Engineer: A loop phenylalanine on our target, alkyl hydroperoxide reductase E, lies against the first and second helices of a minibinder.

The target sequence is MTSPTSTTQPSSPLAPGDTAPDFTLKDQNGQDTSLAQFRGDKNVVLVFYPFAFSGICTGELCEIRDNLGAFVDADVQVLAISCDHMFSQRAWADKEGYFFPLLSDFWPHGAVSRAFGVFHESAGAPIRGTFLVDRDGVIRWSLVNDIGQARDFSGYHEALAALR

The starting binder is GKYIELEFEFENEEEARIQYYLLGNALSQPYEEHESELDGKTVRIKMDAKYDPENIREKIKMFEQSDDKYDKLFVKELKKILEALEANQ

Co-folded model of the target and the binder:
């Protein structure tokens, strides 16, 4: 018995209407976190970023931290993902006060980022992709920014509004 | 095997610590070896001379348009690493 059609590794970022691939990654405290654990429970914002400690990434995640109540009020789980080692993410989270999960896509290197079409193969790191995944595991909104530019925060407001 | 060594000195210990993590993050690729050291205001890197320069070029592209001072420092460091790698390849 062959399995139903599985998603092949995409050549471009996933888009609204696509089923988000499941994954399980360690957060900065060593705890397993999967996308499927939120199925039927919460919408999820996936925030892919190149490197912990970078200035652009720090600005973006600090904005999420300072507005975390809005995500909670909208029943949205934030999961931030990079290919950094778990210990680097923990040091960064401790420094900046990030209490939402920072997930380590280090091994196999970039496997989850590739599954979402946001892994930059030559650079060995994710590009700045943001995906809003509903309770059924379907992407409802996405934004992929150029690596040199911070994410547009008006996009977060649009994403949250779409879920209500 | 062959390696390159670089030393970066920063204005203060906080800058050095941030750059230590950024460089460690950037150089910690599977199948690539590096060692790094944080000593006060100084970060020292020892890395395999066979490290792929294209990997470094692409990271520079990731951050070179950032206005953030720590990203600007990081780009300068990556450019020096690239120069050293190219001189040894």

How do they fit together?

Analyst: That residue is target Phe51. Binder helix 1 also covers target Phe53, helix 2 reaches target Pro50, Ala123 and Ile147, and helix 3 meets target Gly55 and Ile56. All structures and binding effects here are predicted by computation, not measured in a laboratory.

Engineer: Take the binder edit L22M, in helix 1. Leu22 rests on target Phe53 and Ser54.

Analyst: The predicted effect is negative, so the start remains our baseline, the best design so far. Met22 keeps both contacts, while binder Met62 trades target Ala123 for Phe51 and binder Ser66 leaves target Ile56. The local contacts don't explain the drop.

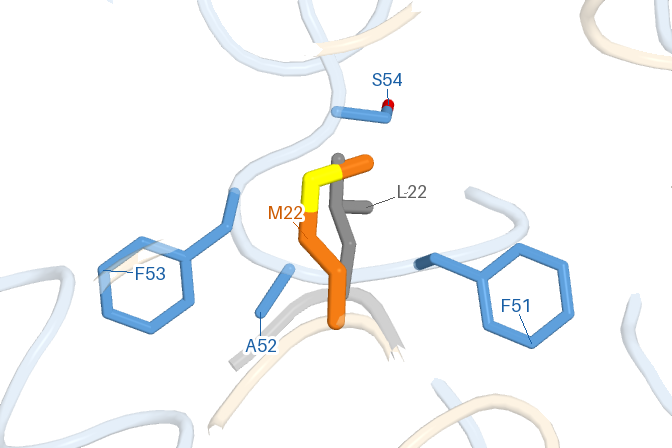
L22M beside target Phe51, Phe53 and Ser54, with the old side chain gray, the new one orange and target residues blue. Each close-up shows one of several predicted models, with close polar atoms joined by dashes; some don't hold up in repeat predictions, and the text doesn't count them.

Engineer: What about N55A, in helix 2? Asn55 hydrogen-bonds to the backbone of target Ser122.

Analyst: This variant scores above the baseline and replaces it. Ala55 only grazes target Ser122 and Ala123. The hydrogen bond seems dispensable, and alanine's preference for helices may help.

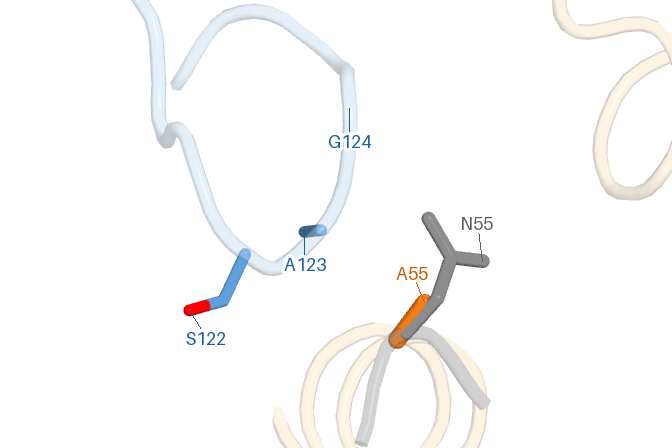
N55A near target Ser122, Ala123 and Gly124.

Engineer: And A55V with F63H? Ala55 has those light contacts, and Phe63, also in helix 2, lies on target Phe51 and Ser54.

Analyst: The calculation strongly disfavors the pair, and no reliable bound arrangement emerges. Valine suits helices less well and histidine is more polar than phenylalanine, so either could contribute.

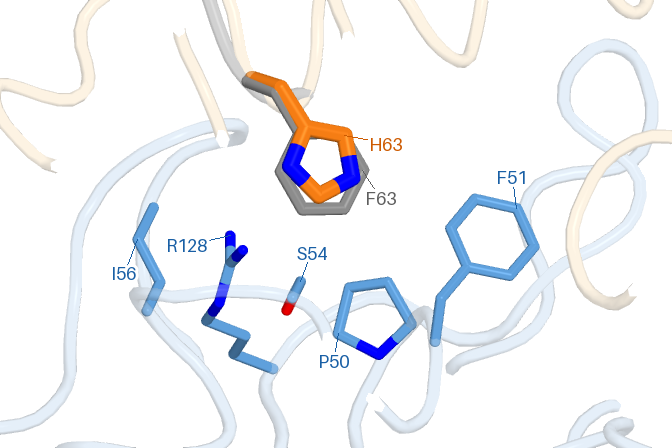
F63H near target Phe51, Ser54 and Ile56, with the variant laid onto the earlier design's pose.

Engineer: How does L22M fare with Ala55 in place? Leu22 still meets target Phe53 and Ser54.

Analyst: It scores far below the baseline. Met22 retains those neighbors, binder Ile18 gains target Phe53, binder Gln29 gains target Gly124, and binder Asp71 loses its packing against target Gly55. These shifts don't account for so large a fall.

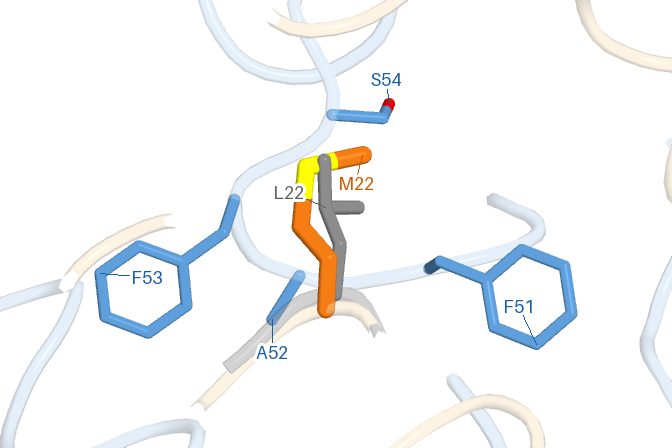
L22M beside target Phe51, Ala52, Phe53 and Ser54.

Engineer: Consider Y21T, A26V, K59M and F63Q together. Tyr21 covers target Phe53, Ser88 and Ala91. Binder Ala26, Lys59 and Phe63 surround target Phe51, with Lys59 also bonding to target Ala123's backbone and Phe63 touching target Ser54.

Analyst: By the model, this variant is much less likely to bind. It has no dependable placement. Losing both aromatic rings may strip away nonpolar packing, but no single edit can be blamed.

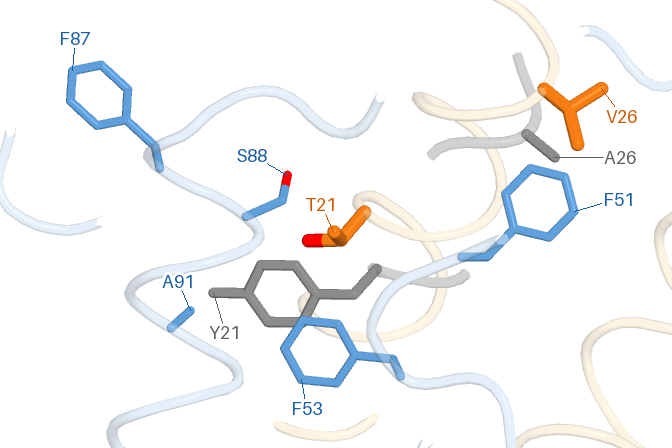
Y21T and A26V near target Phe51, Phe53, Ser88 and Ala91.

Engineer: What do the loop edits S28G and S66G do? Ser28 brushes target Phe106, and Ser66 sits against target Ile56.

Analyst: Their predicted effect is negative. Neither glycine holds a consistent target contact. Lost packing or floppier loops could be the cause.

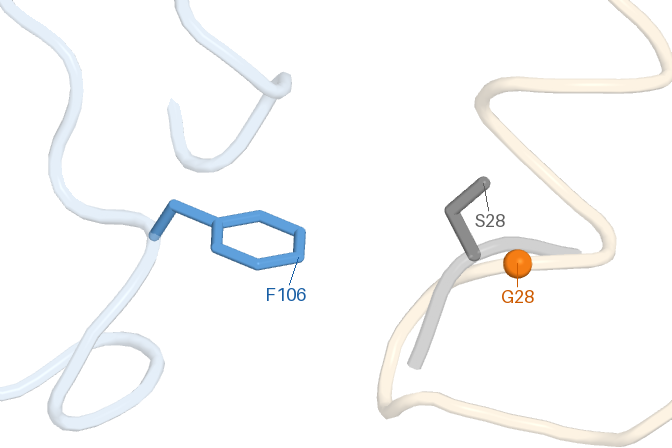
S28G beside target Phe106.

Engineer: And F63I alone, replacing the ring on target Phe51 and Ser54?

Analyst: It is strongly disfavored by the calculation. Ile63 loses both contacts and merely skims target Ile56, although binder Met62 picks up target Phe51. Being nonpolar seems insufficient, as a shorter, branched side chain probably lacks the ring's reach.

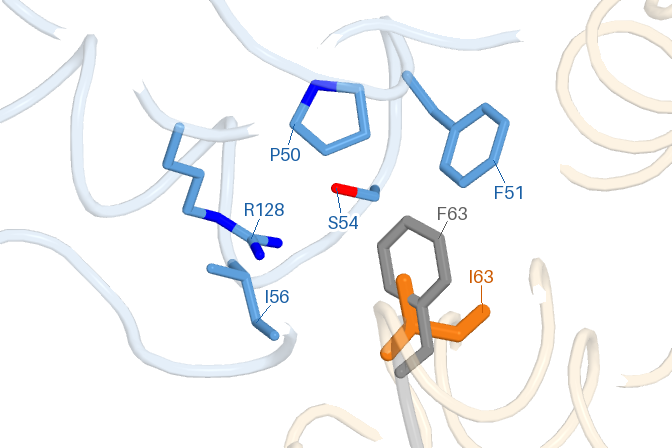
F63I among target Pro50, Phe51, Ser54 and Ile56.

Engineer: What if F63M replaces that same ring?

Analyst: That also scores far below the baseline. Met63 reaches target Ser54 but misses Phe51, and binder Asp71 stops pressing on target Gly55. Both single edits suggest that aromatic packing against target Phe51 matters.

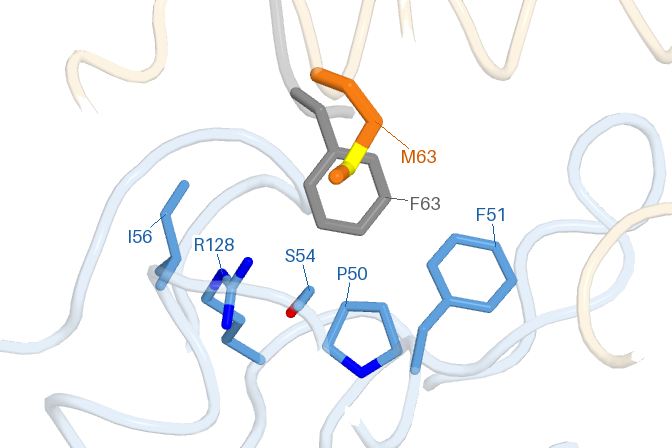
F63M among target Pro50, Phe51, Ser54 and Ile56.

Engineer: How about Y21M, in helix 1? Tyr21 spans target Phe53, Ser88 and Ala91.

Analyst: The predicted effect is neutral, and the baseline keeps tyrosine. Met21 holds target Phe53 and Ser88 without Ala91, so a long nonpolar side chain apparently can stand in for this ring.

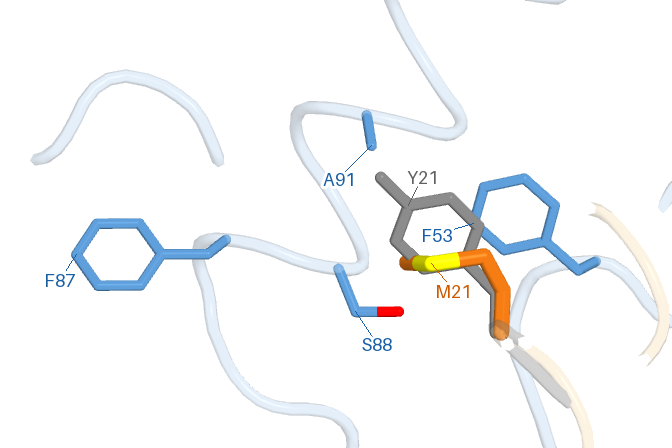
Y21M near target Phe53, Phe87, Ser88 and Ala91.

Engineer: Take Q29K with P53K. Binder Gln29, in a loop, lightly touches target Ala123 and Gly124. Binder Pro53, in helix 2, has no lasting target contact.

Analyst: The calculation favors this variant, and both edits join the baseline. Lys29 grazes target Phe106, His109 and Gly124, Lys53 stays off the interface, and binder Asn25 loses a hydrogen bond to target Asp84. The contacts don't explain the gain. Added positive charge or removing a helical proline might.

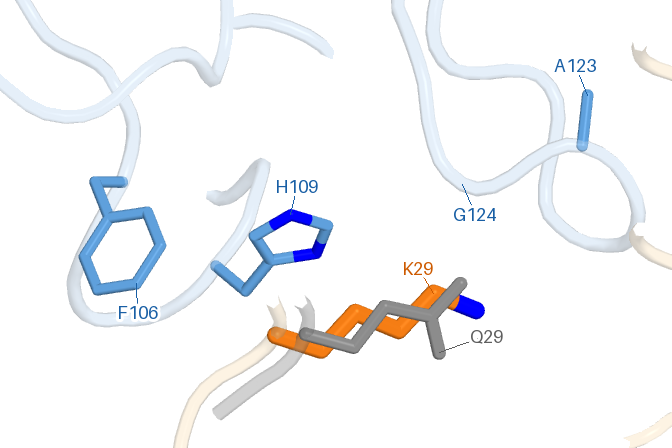
Q29K near target Phe106, His109, Ala123 and Gly124.

Engineer: What happens with M62S? Met62 extends from helix 2 onto target Pro50, Ala123 and Ile147.

Analyst: The predicted effect is strongly negative. Ser62 retains only target Ile147. Binder Asn25 regains its bond to target Asp84, but binder Ala26 and Asp71 lose packing on target Phe51 and Gly55, respectively. In this setting, the small polar serine probably leaves a nonpolar patch uncovered.

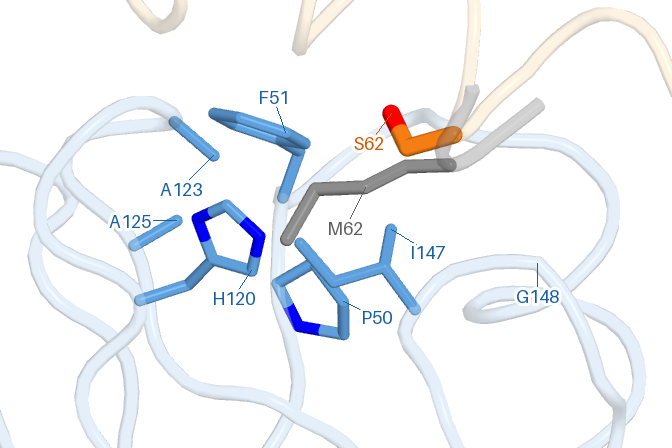
M62S near target Pro50, Phe51, Ala123 and Ile147.

Engineer: And E14D with P30Q? Glu14, in helix 1, just reaches target Lys95, while loop residue Pro30 nestles against target Phe106, Trp107 and His109.

Analyst: The pair scores below the baseline. Neither new residue keeps a stable target contact, though that need not be the cause. Aspartate is also a poorer helix former than glutamate.

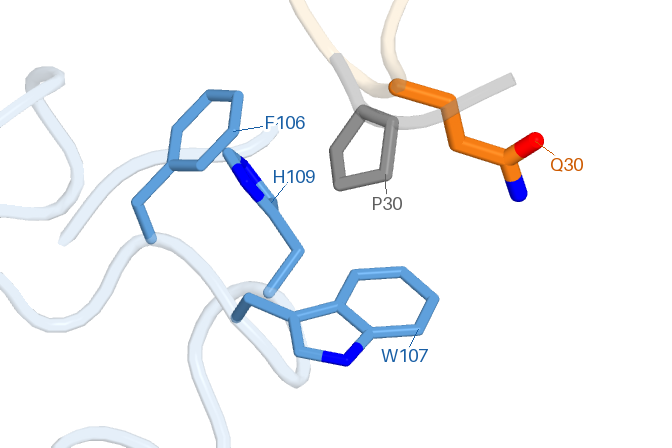
P30Q beside target Phe106, Trp107 and His109.

Engineer: Consider L22M, K59W, M62S and S66L. Leu22 touches target Phe53 and Ser54, and Lys59 meets target Phe51 and the Ala123 backbone. Met62 covers target Pro50, Ala123 and Ile147, and Ser66 touches target Ile56.

Analyst: This variant is more likely to bind, by the model, and becomes the baseline. Trp59 lacks the backbone bond but spreads across target Pro50, Phe51, Ala123, Ala125 and Ile147. Ser62 keeps target Ile147, and Leu66 keeps target Ile56, which binder Phe63 now touches too. Binder Met22 and Phe74 gain target Phe51, while binder Glu58 and Asp71 lose target Ser122 and Ser54, respectively.

L22M and M62S are each disfavored alone, so context matters. Plausibly the broad tryptophan ring covers the patch that Met62 vacates, while serine makes room, but no variant isolates that.

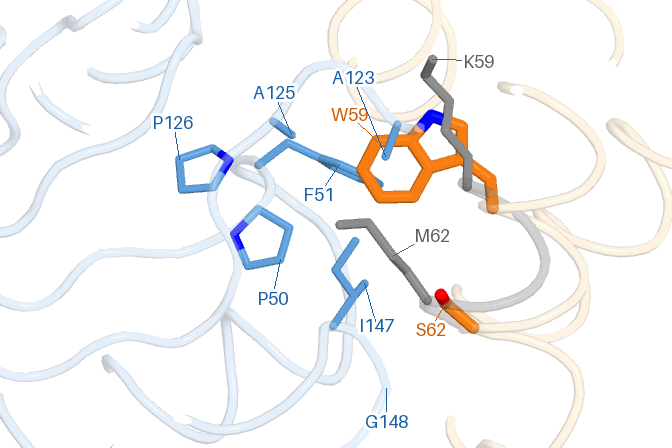
M62S and K59W near target Pro50, Phe51, Ala123, Ala125 and Ile147.

Engineer: What about E54K with F74V? Binder Glu54, in helix 2, skims target Ser122, and Phe74, in helix 3, leans on target Phe51.

Analyst: The calculation heavily disfavors them, and the binder's position becomes uncertain. Valine may be too small to reach target Phe51 or support the binder's core, though the charge reversal could also matter.

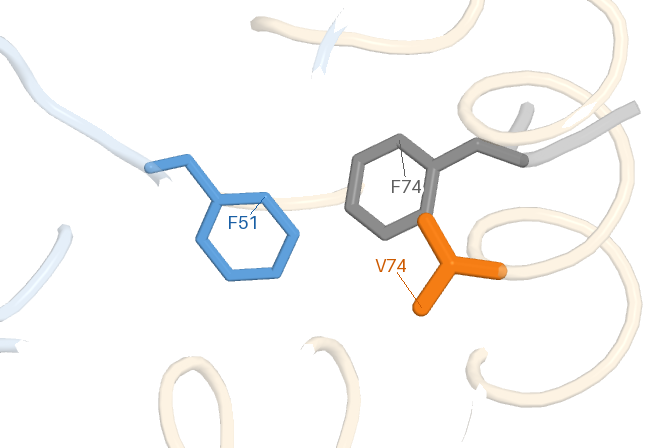
F74V beside target Phe51.

Engineer: And P30H? Pro30 now rests on target Trp107 and His109.

Analyst: It scores about level with the baseline, so proline stays. His30 makes no persistent target contact, but binder Ser28 settles on target Phe106 and hydrogen-bonds to target His109, and binder Ile18 gains target Phe53. These may compensate.

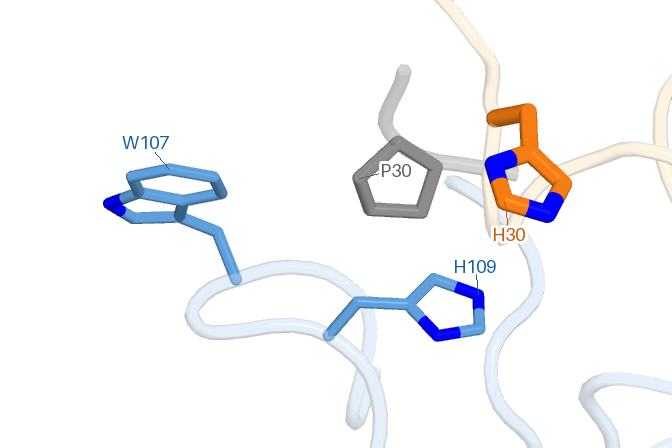
P30H beside target Trp107 and His109.

Engineer: Take N25D, A55G, E58K and D71I. Asn25 lies against target Phe51 and Asp84, hydrogen-bonding to target Ser88 and the Ala52 backbone. Ala55 brushes target Ser122. Glu58 bonds to target His120 and touches target Ala123, and Asp71 bonds to the target backbone at Gly55 and Ile56.

Analyst: The model makes this variant far less likely to bind, and gives no trustworthy complex. Asp25 could repel target Asp84, isoleucine's side chain cannot hydrogen-bond, Lys58 reverses a charge, and glycine may loosen helix 2. Their shares can't be separated.

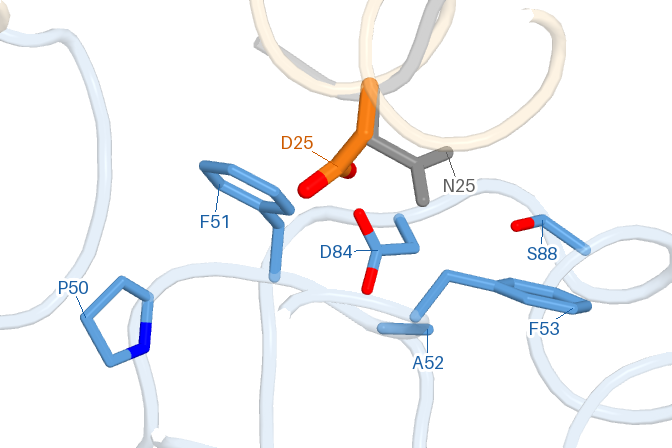
N25D near target Phe51, Ala52, Asp84 and Ser88, with the variant laid onto the earlier design's pose.

Engineer: How do E14A, Y31F, F63I and L66K fare? Glu14 and Tyr31 graze target Lys95 and Trp107, respectively. Phe63 meets target Phe51, Ser54 and Ile56, and Leu66 also touches that isoleucine.

Analyst: Together they score far below the baseline, with no convincing bound arrangement. F63I is a likely contributor, given its earlier result alone, and Lys66 may put a charge against nonpolar target Ile56.

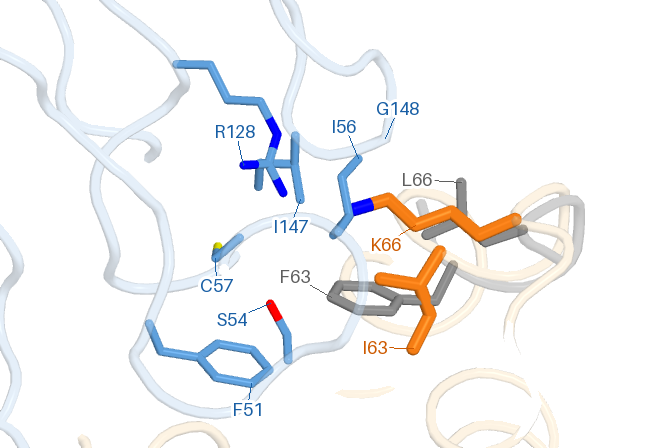
F63I and L66K near target Phe51, Ser54 and Ile56, with the variant laid onto the earlier design's pose.

Engineer: Which design comes out best overall?

Analyst: The baseline carrying L22M, Q29K, P53K, N55A, K59W, M62S and S66L. It scores far above the start, and its interface is predicted with confidence.

Its sequence is GKYIELEFEFENEEEARIQYYMLGNALSKPYEEHESELDGKTVRIKMDAKYDKEAIREWIKSFEQLDDKYDKLFVKELKKILEALEANQ

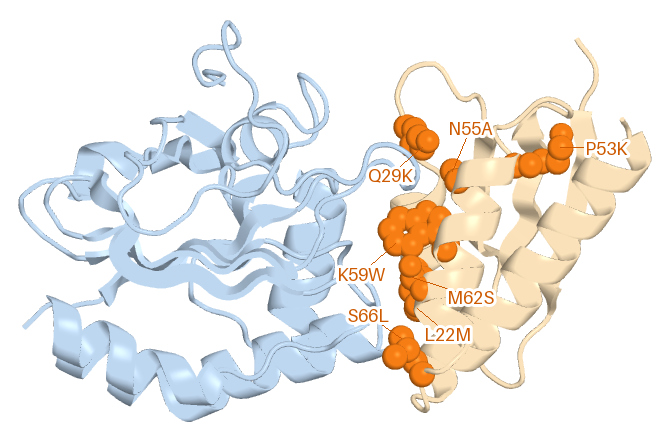
The whole final complex, with the target pale blue, the binder pale orange and side chains that differ from the start as orange spheres.

Engineer: So what does this target want from a binder?

Analyst: The predictions favor a nonpolar, largely aromatic enclosure around target Phe51, formed by binder Met22, Ala26, Trp59, Phe63 and Phe74. Phe63 has the clearest support. They also favor a bulky side chain over target Pro50, Ala123 and Ile147, either Met62 or, in the best design, Trp59 beside a small Ser62. Binder Leu66 covers target Ile56, and tyrosine or methionine at binder position 21 covers target Phe53.

The favored design keeps hydrogen bonds from binder Asn25, Glu58 and Asp71, though no variant isolates their value. Binder position 55 does better with alanine than asparagine, and position 30 tolerates histidine. The calculations argue against replacing the Phe63 ring, shrinking Met62 without other cover for its patch, making L22M alone, or putting glycine at both binder positions 28 and 66.